Designing a nanobody against acyl carrier protein

The target is an acyl carrier protein from the Terrabacteria group: MKDRILNILKSMDDSVDYVSETKLIDDKVIDSLTLTALISELESEFNIEIDMDDIVPENFNSVDAMTELVERLQDEQ

The starting binder is a nanobody (VHH): EVQLVESGGGVVQPGGSLRLSCVASRITVSESIMAWYRQTPGNQRDWLATIFPLDRTLYADSVKGRFTVSRDNAKNTVYLQMNSLRPEDTALYYCRDVLDNYWGQGTLVTVSS

Structure prediction before any mutation:
């Protein structure tokens, strides 16, 4: 699952070392336009619905956080 | 610094309409994820509507079809058009920059006979 999320991120911007980053949102590595597209790609790839309550920096600041979010949403939906 | 200033609140009868405004400074609303919330005394703030870059929108089920979020990029302003208002819509309404977590001061809407 983590590798699939990494592939999506690299398709948007291949210049970032996503594995080492823990502040992707906080440091504006991912801006609001990019995050909007990322949410759509995650929903499509994993057949999940990301709700407004899920759109917080904590869930998107790292690939590990995104992986945990996707896993939780797959289990709940 | 960043300021969000809501206005347009007031007293309106059930079935009436109001348009709220949120004027932003030191951020660009067209490049931000902006949202509207409301709060009643003793309760948490409830999410109502979000507008994303390129004008994608989301709505809470409780307001879908009655409320519309929009923006005017030239005025750096986000709007909430509220139609078919009900007494249950009485609340303090806030705008928010979602990712940077900036909030306005709120504008009071009272729906009463």
């Amino acid at each position: 699952m983590k590798d699939r999320i990494l592939n999506i991120l690299k398709s948007m911007d291949d210049s970032v070392d996503y594995v080492s980053e823990t502040k992707l949102i906080d440091d504006k590595v991912i801006d609001s336009l990019t995050l909007t597209a990322l949410i759509s790609e995650l929903e499509s790839e994993f057949n999940i619905e990301i709700d407004m309550d899920d759109i917080v920096p904590e869930n998107f600041n790292s690939v590990d956080a995104m992986t945990e979010l996707v896993e939780r949403l797959q289990d709940e939906q | 610094e960043v300021q969000l200033v809501e206005s347009g609140g007031g007293v309106v009868q059930p079935g009436g309409s109001l348009r709220l405004s949120c004027v932003a400074s030191r951020i660009t609303v067209s490049e931000s994820i902006m949202a509207w919330y409301r709060q009643t005394p003793g309760n948490q703030r409830d999410w109502l509507a979000t507008i994303f870059p390129l004008d994608r929108t989301l709505y809470a089920d409780s307001v879908k079809g009655r409320f519309t979020v929009s923006r005017d990029n030239a005025k750096n302003t986000v709007y909430l058009q509220m139609n078919s208002l009900r007494p249950e819509d009485t609340a303090l309404y806030y705008c928010r920059d979602v990712l940077d977590n900036y909030w306005g001061q709120g504008t009071l809407v009272t729906v009463s006979s």

The site is mostly helical, with target Lys28 and Ile55 in loops. The nanobody's CDR1 meets target Ser32, while CDR2 lies across Ser32, Leu33, Thr36, Ser40 and Ile55. CDR3 reaches target Ile25, Lys28, Ser32 and Leu35, and joins the binder's framework residues Trp47 and Thr50 around target Met52. Numbering is sequential along each chain and follows no antibody scheme.

All structures here are computed, and each substitution's effect is inferred from the predicted interface rather than measured. Every candidate is made from the incumbent, the best design so far, and compared with it.

The first candidate, P53V/D100E, is predicted to impair binding. In CDR2, valine rests against target Ser32 and Leu33 as Pro53 does, and in CDR3, glutamate keeps Asp100's salt bridge to target Lys28. With the same partners before and after, the contacts do not explain the loss.

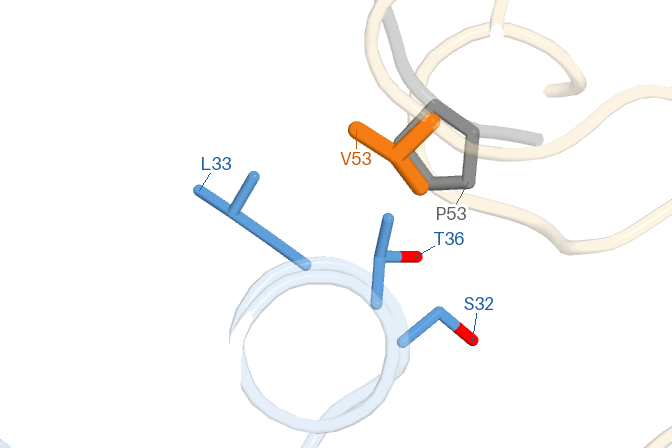
P53V is shown with the old side chain in gray, the new one in orange, and target Ser32, Leu33 and Thr36 in blue. Dashes in these pictures mark polar contacts in a single prediction; a bond that most other predictions lack is treated as absent in the text.

D100E alone leaves predicted binding about the same, so the starting design remains the incumbent. Glutamate is one methylene longer than aspartate, but either pairs with target Lys28. This points to P53V as the likely problem in the previous candidate, perhaps because proline's ring helps hold CDR2 in shape.

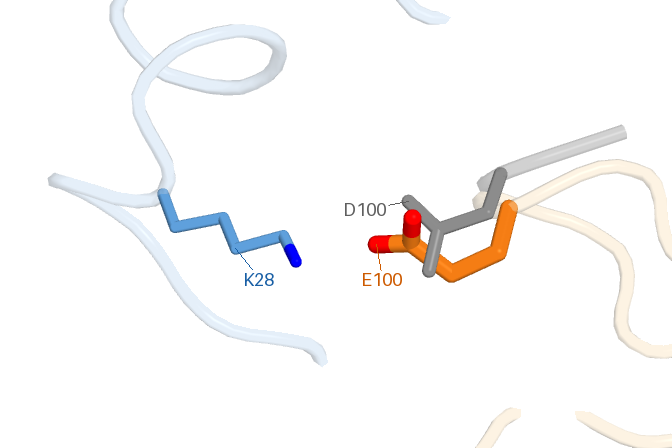
D100E is shown beside target Lys28.

The framework substitution T50I is predicted to impair binding. Isoleucine keeps threonine's contact with target Met52, and binder Ala35 and Tyr37 now touch that methionine too. Added contact need not mean a better fit, and the larger side chain may crowd this spot.

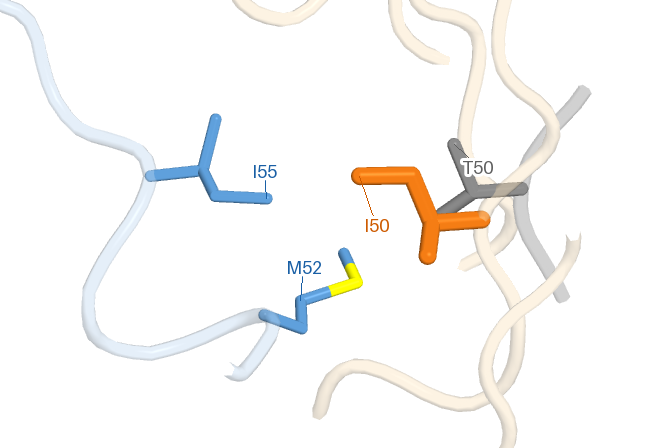
T50I appears with target Met52 and Ile55.

F52D, in CDR2, is predicted to impair binding severely. Phe52 lies against target Thr36 and Ile55, whereas the aspartate variant cannot be placed reliably on the target. A short, charged side chain is presumably a poor replacement for a ring covering largely nonpolar surface.

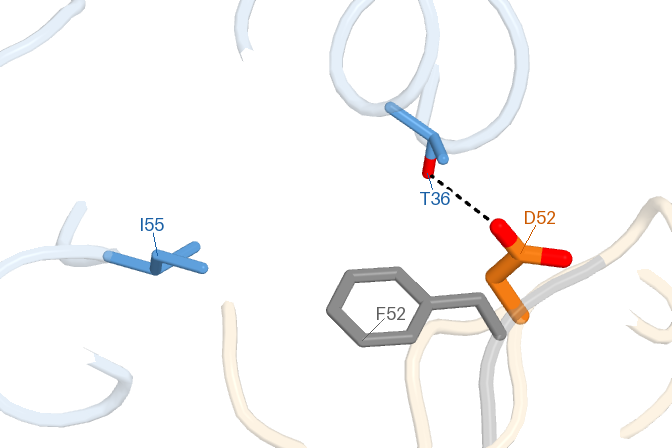
F52D is drawn with target Thr36 and Ile55.

For S32Q/L99F, the prediction is impaired binding. Binder position 32, in CDR1, only grazes the target's own Ser32 in either form. In CDR3, Leu99 sits against target Ile25, Ser32 and Leu35; phenylalanine gives up Ser32 and extends to Ile55, Val56 and Pro57. The ring may fit awkwardly, but either substitution could be responsible.

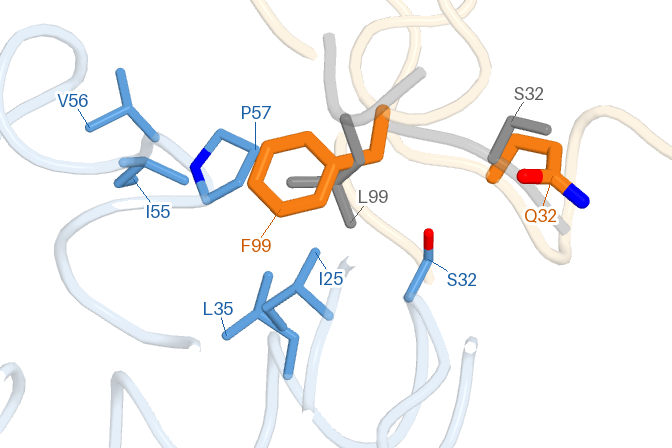
L99F and S32Q are shown with target Ile25, Ser32, Leu35, Ile55, Val56 and Pro57.

I33T/V98M is predicted to impair binding greatly. In the incumbent, CDR1 Ile33 contacts target Ser32 and CDR3 Val98 contacts target Met52. The candidate makes one smaller and more polar and the other longer, and its placement is too uncertain to reveal new contacts or apportion blame.

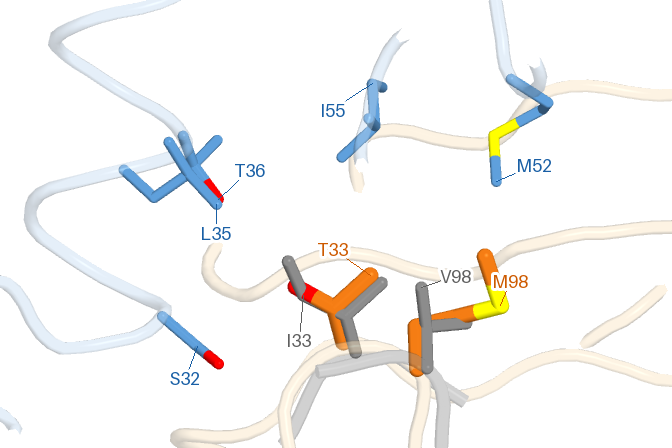
I33T and V98M appear with target Ser32, Leu35, Thr36, Met52 and Ile55.

E31L/T57L is predicted to improve binding and becomes the incumbent. CDR1 Glu31 just brushes target Ser32, and leucine brushes Leu33 as well, while CDR2 position 57 has no consistent target contact before or after. Removing a negative charge near this acidic protein could help, although the two substitutions are never separated.

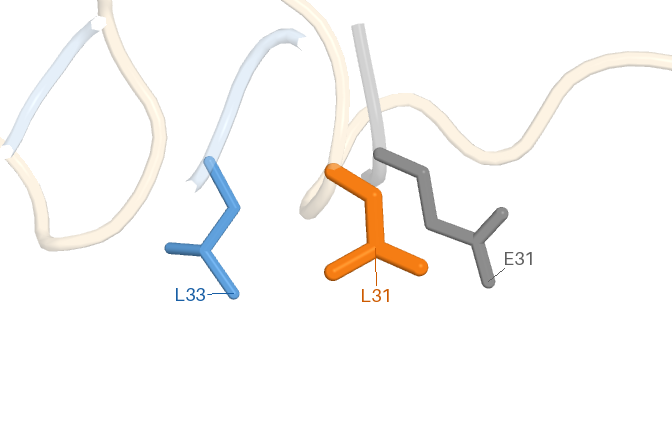
E31L is shown beside target Leu33.

Adding S32K in CDR1 is predicted to improve binding, so the incumbent now carries E31L/S32K/T57L. Lysine, like the serine it replaces, makes only glancing contact with target Ser32, which does not account for the gain. Longer-range attraction to the negatively charged target is one possibility.

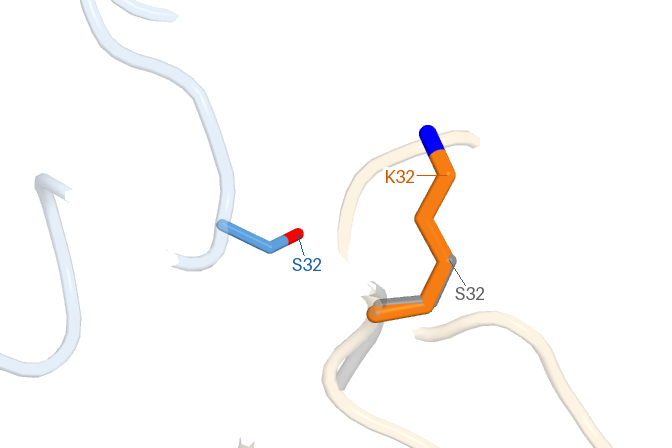
The binder's S32K is drawn with target Ser32.

With R56E/L99Y, predicted binding is sharply impaired. The incumbent's CDR2 Arg56 forms a salt bridge with target Glu43, and glutamate puts like charges together there. Tyr99 keeps leucine's partners, adds target Asp31 and hydrogen-bonds to the backbone of target Ile25 and Ile30, while binder Ile33 loses target Ser32. Repulsion is a plausible cause, but the tyrosine may contribute too.

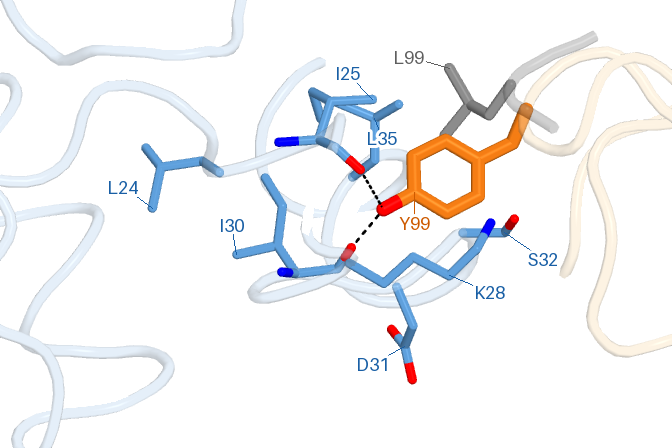
L99Y is shown among target residues including Ile25, Ile30, Asp31, Ser32 and Leu35.

L99H is predicted to impair binding severely. Histidine hydrogen-bonds to target Ser32 and the backbone of Ile30, and touches Ile25 and Asp31, but loses leucine's contact with Leu35. Binder Ile33 picks up that contact, and binder Pro53 leaves target Ser32. The new hydrogen bonds apparently do not repay the cost of putting a polar ring where an aliphatic side chain fits.

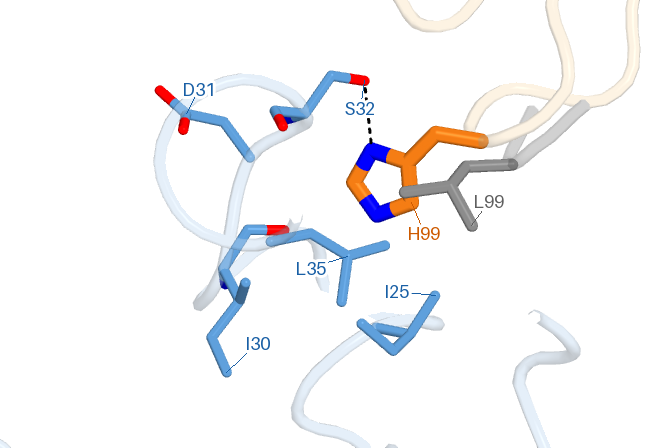
L99H appears with target Ile25, Ile30, Asp31, Ser32 and Leu35.

F52R greatly impairs predicted binding. Arginine abandons phenylalanine's contacts with target Thr36 and Ile55 for a salt bridge to Glu43 and a hydrogen bond to the Ile50 backbone, and the nanobody shifts. Binder Pro53 moves from target Ser32 and Leu33 to Thr36, binder Leu58 meets target Asp51, and target Ser32 trades contact with binder Ile33 for a hydrogen bond to Asp100. Both charges have now fared badly at binder position 52, suggesting that its nonpolar packing anchors the interface.

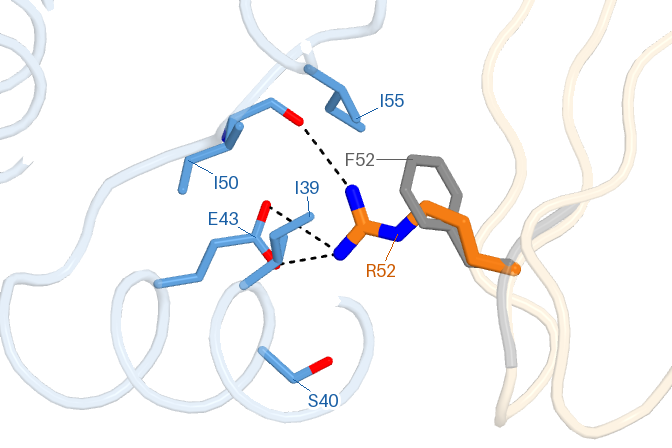
F52R is shown with the old binder laid onto the new pose, near target Ile39, Ser40, Glu43, Ile50 and Ile55.

F52Y/D100E is predicted to impair binding strongly. Tyrosine still lies on target Thr36 and Ile55, and the salt bridge to target Lys28 survives, but binder Pro53 loses target Ser32. Since D100E alone is neutral in the starting design, suspicion falls on tyrosine, whose hydroxyl may be hard to accommodate here.

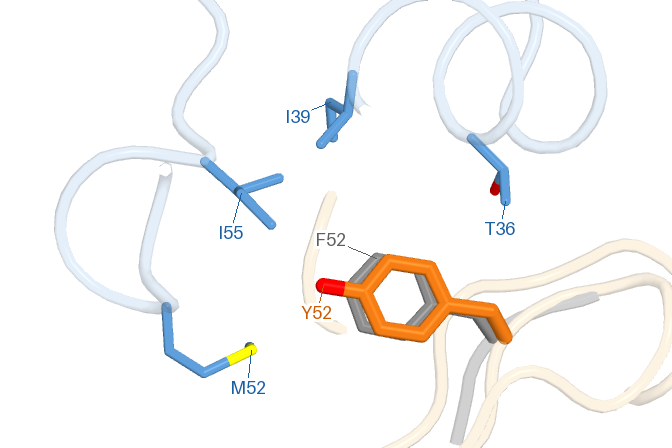
F52Y is drawn with target Thr36, Ile39, Met52 and Ile55.

L54Y, in CDR2, makes no appreciable difference to predicted binding and is not kept. Either side chain rests on target Leu33. Binder Leu31 settles against that leucine too, while binder Pro53 loses target Ser32, so that lost contact need not by itself signal a poorer design.

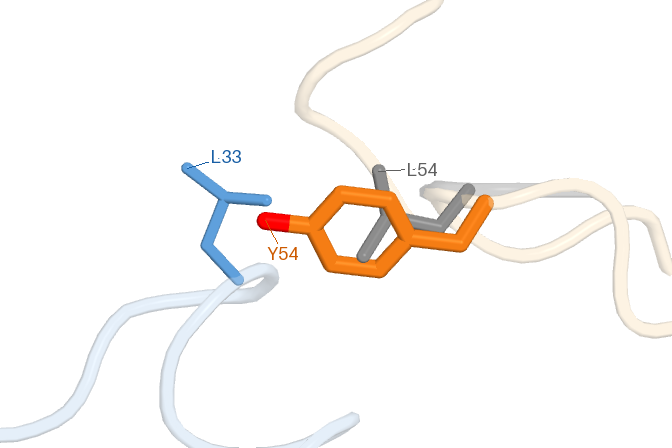
L54Y appears beside target Leu33.

V98I/L99Y is predicted to impair binding by a wide margin. Although larger than valine, Ile98 only skims target Met52. Tyr99 retains leucine's partners, adds target Lys28 and Asp31, and hydrogen-bonds to the Ile30 backbone. Binder Pro53 exchanges target Ser32 for Thr36, and binder Arg56 hydrogen-bonds to the target's Ile50 backbone. Neither substitution is isolated, but every candidate with a ring at position 99 has fallen behind.

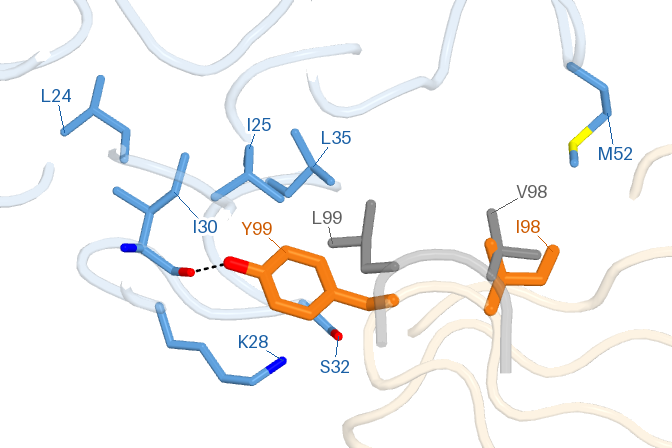
L99Y and V98I are shown with target residues including Ile25, Lys28, Ile30, Leu35 and Met52.

For I33V, in CDR1, the prediction is severely impaired binding. Isoleucine sits against target Ser32, whereas valine, one carbon smaller, scarcely reaches Ser32 and Thr36. Binder Lys32 also comes close to the like-charged target Lys28, and binder Arg56 gains a hydrogen bond to target Ser40. Isoleucine's reach seems important, consistent with the earlier candidate containing I33T.

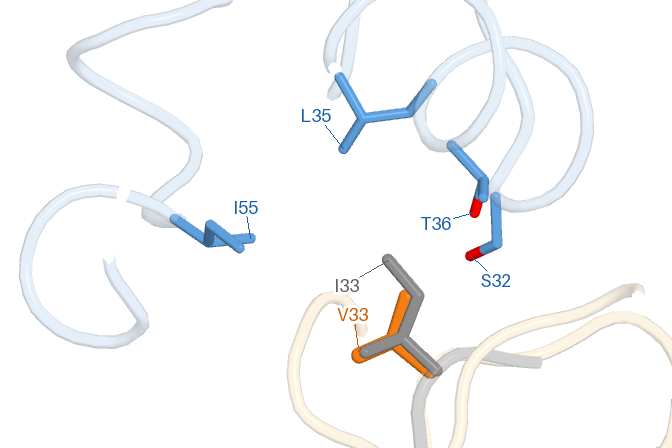
I33V is drawn with target Ser32, Leu35, Thr36 and Ile55.

T50R is predicted to impair binding greatly. A small framework residue touching target Met52 becomes long and charged, and no dependable placement emerges. Taken with T50I, this suggests there is little room beside the methionine.

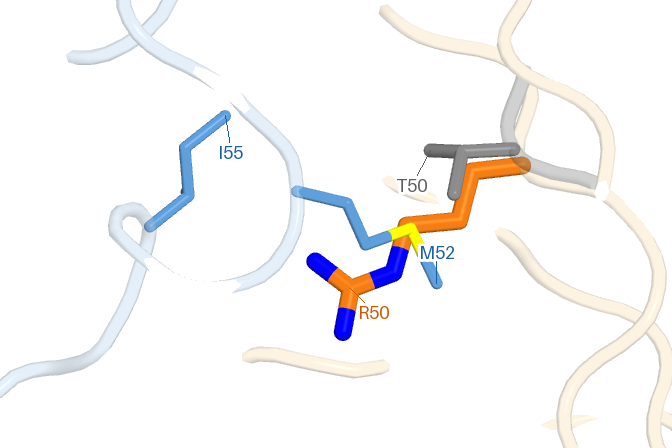
T50R appears with target Met52 and Ile55.

L99I is predicted to improve binding and joins the incumbent. Of leucine's partners, target Ile25, Ser32 and Leu35, isoleucine keeps only Leu35, so the contacts do not explain the gain. It remains aliphatic but branches nearer the backbone, which may suit the shape of CDR3 or of the site.

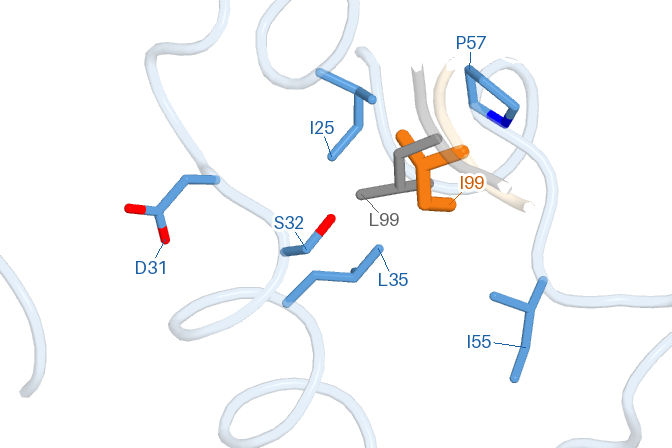
L99I is shown with target Ile25, Asp31, Ser32, Leu35, Ile55 and Pro57.

The best design overall carries E31L/S32K/T57L/L99I and is predicted to bind far better than the start, with a confidently modelled interface: EVQLVESGGGVVQPGGSLRLSCVASRITVSLKIMAWYRQTPGNQRDWLATIFPLDRLLYADSVKGRFTVSRDNAKNTVYLQMNSLRPEDTALYYCRDVIDNYWGQGTLVTVSS

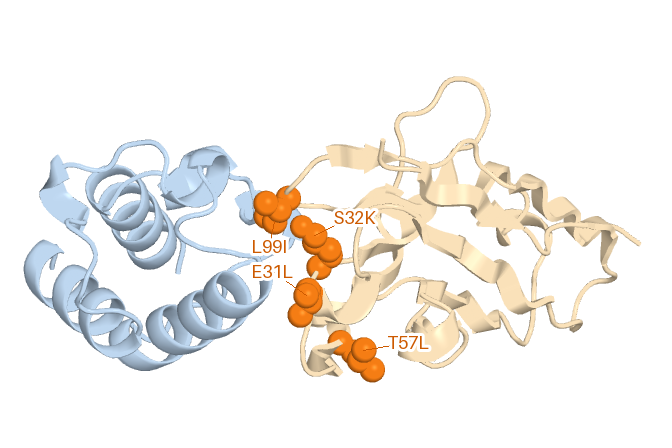
The final complex is shown with the target in pale blue, the binder in pale orange and the side chains that differ from the start as orange spheres.

For this target, the predictions favor a closely fitted, largely nonpolar core. On the binder, that means phenylalanine at 52 against target Thr36 and Ile55, isoleucine at 33 against target Ser32, and an aliphatic residue at 99, preferably isoleucine, against target Leu35. Target Met52 is enclosed by binder Trp47, Thr50, Leu58 and Val98; of these, only position 50 is varied alone, and it prefers the small threonine. Binder Pro53 is probably worth keeping, as is Arg56, which pairs with target Ser40 and Glu43, although the evidence for both comes from double substitutions.

The binder's rim allows more freedom. The predictions favor lysine at 32 and the leucines at 31 and 57 as a pair, and they accept leucine or tyrosine at 54 and either acid at 100, opposite target Lys28. They argue against charge at 52 and probably a hydroxyl there, larger side chains at 50, shorter ones at 33, and histidine or probably any aromatic ring at 99, even when the substitution brings new hydrogen bonds or a salt bridge.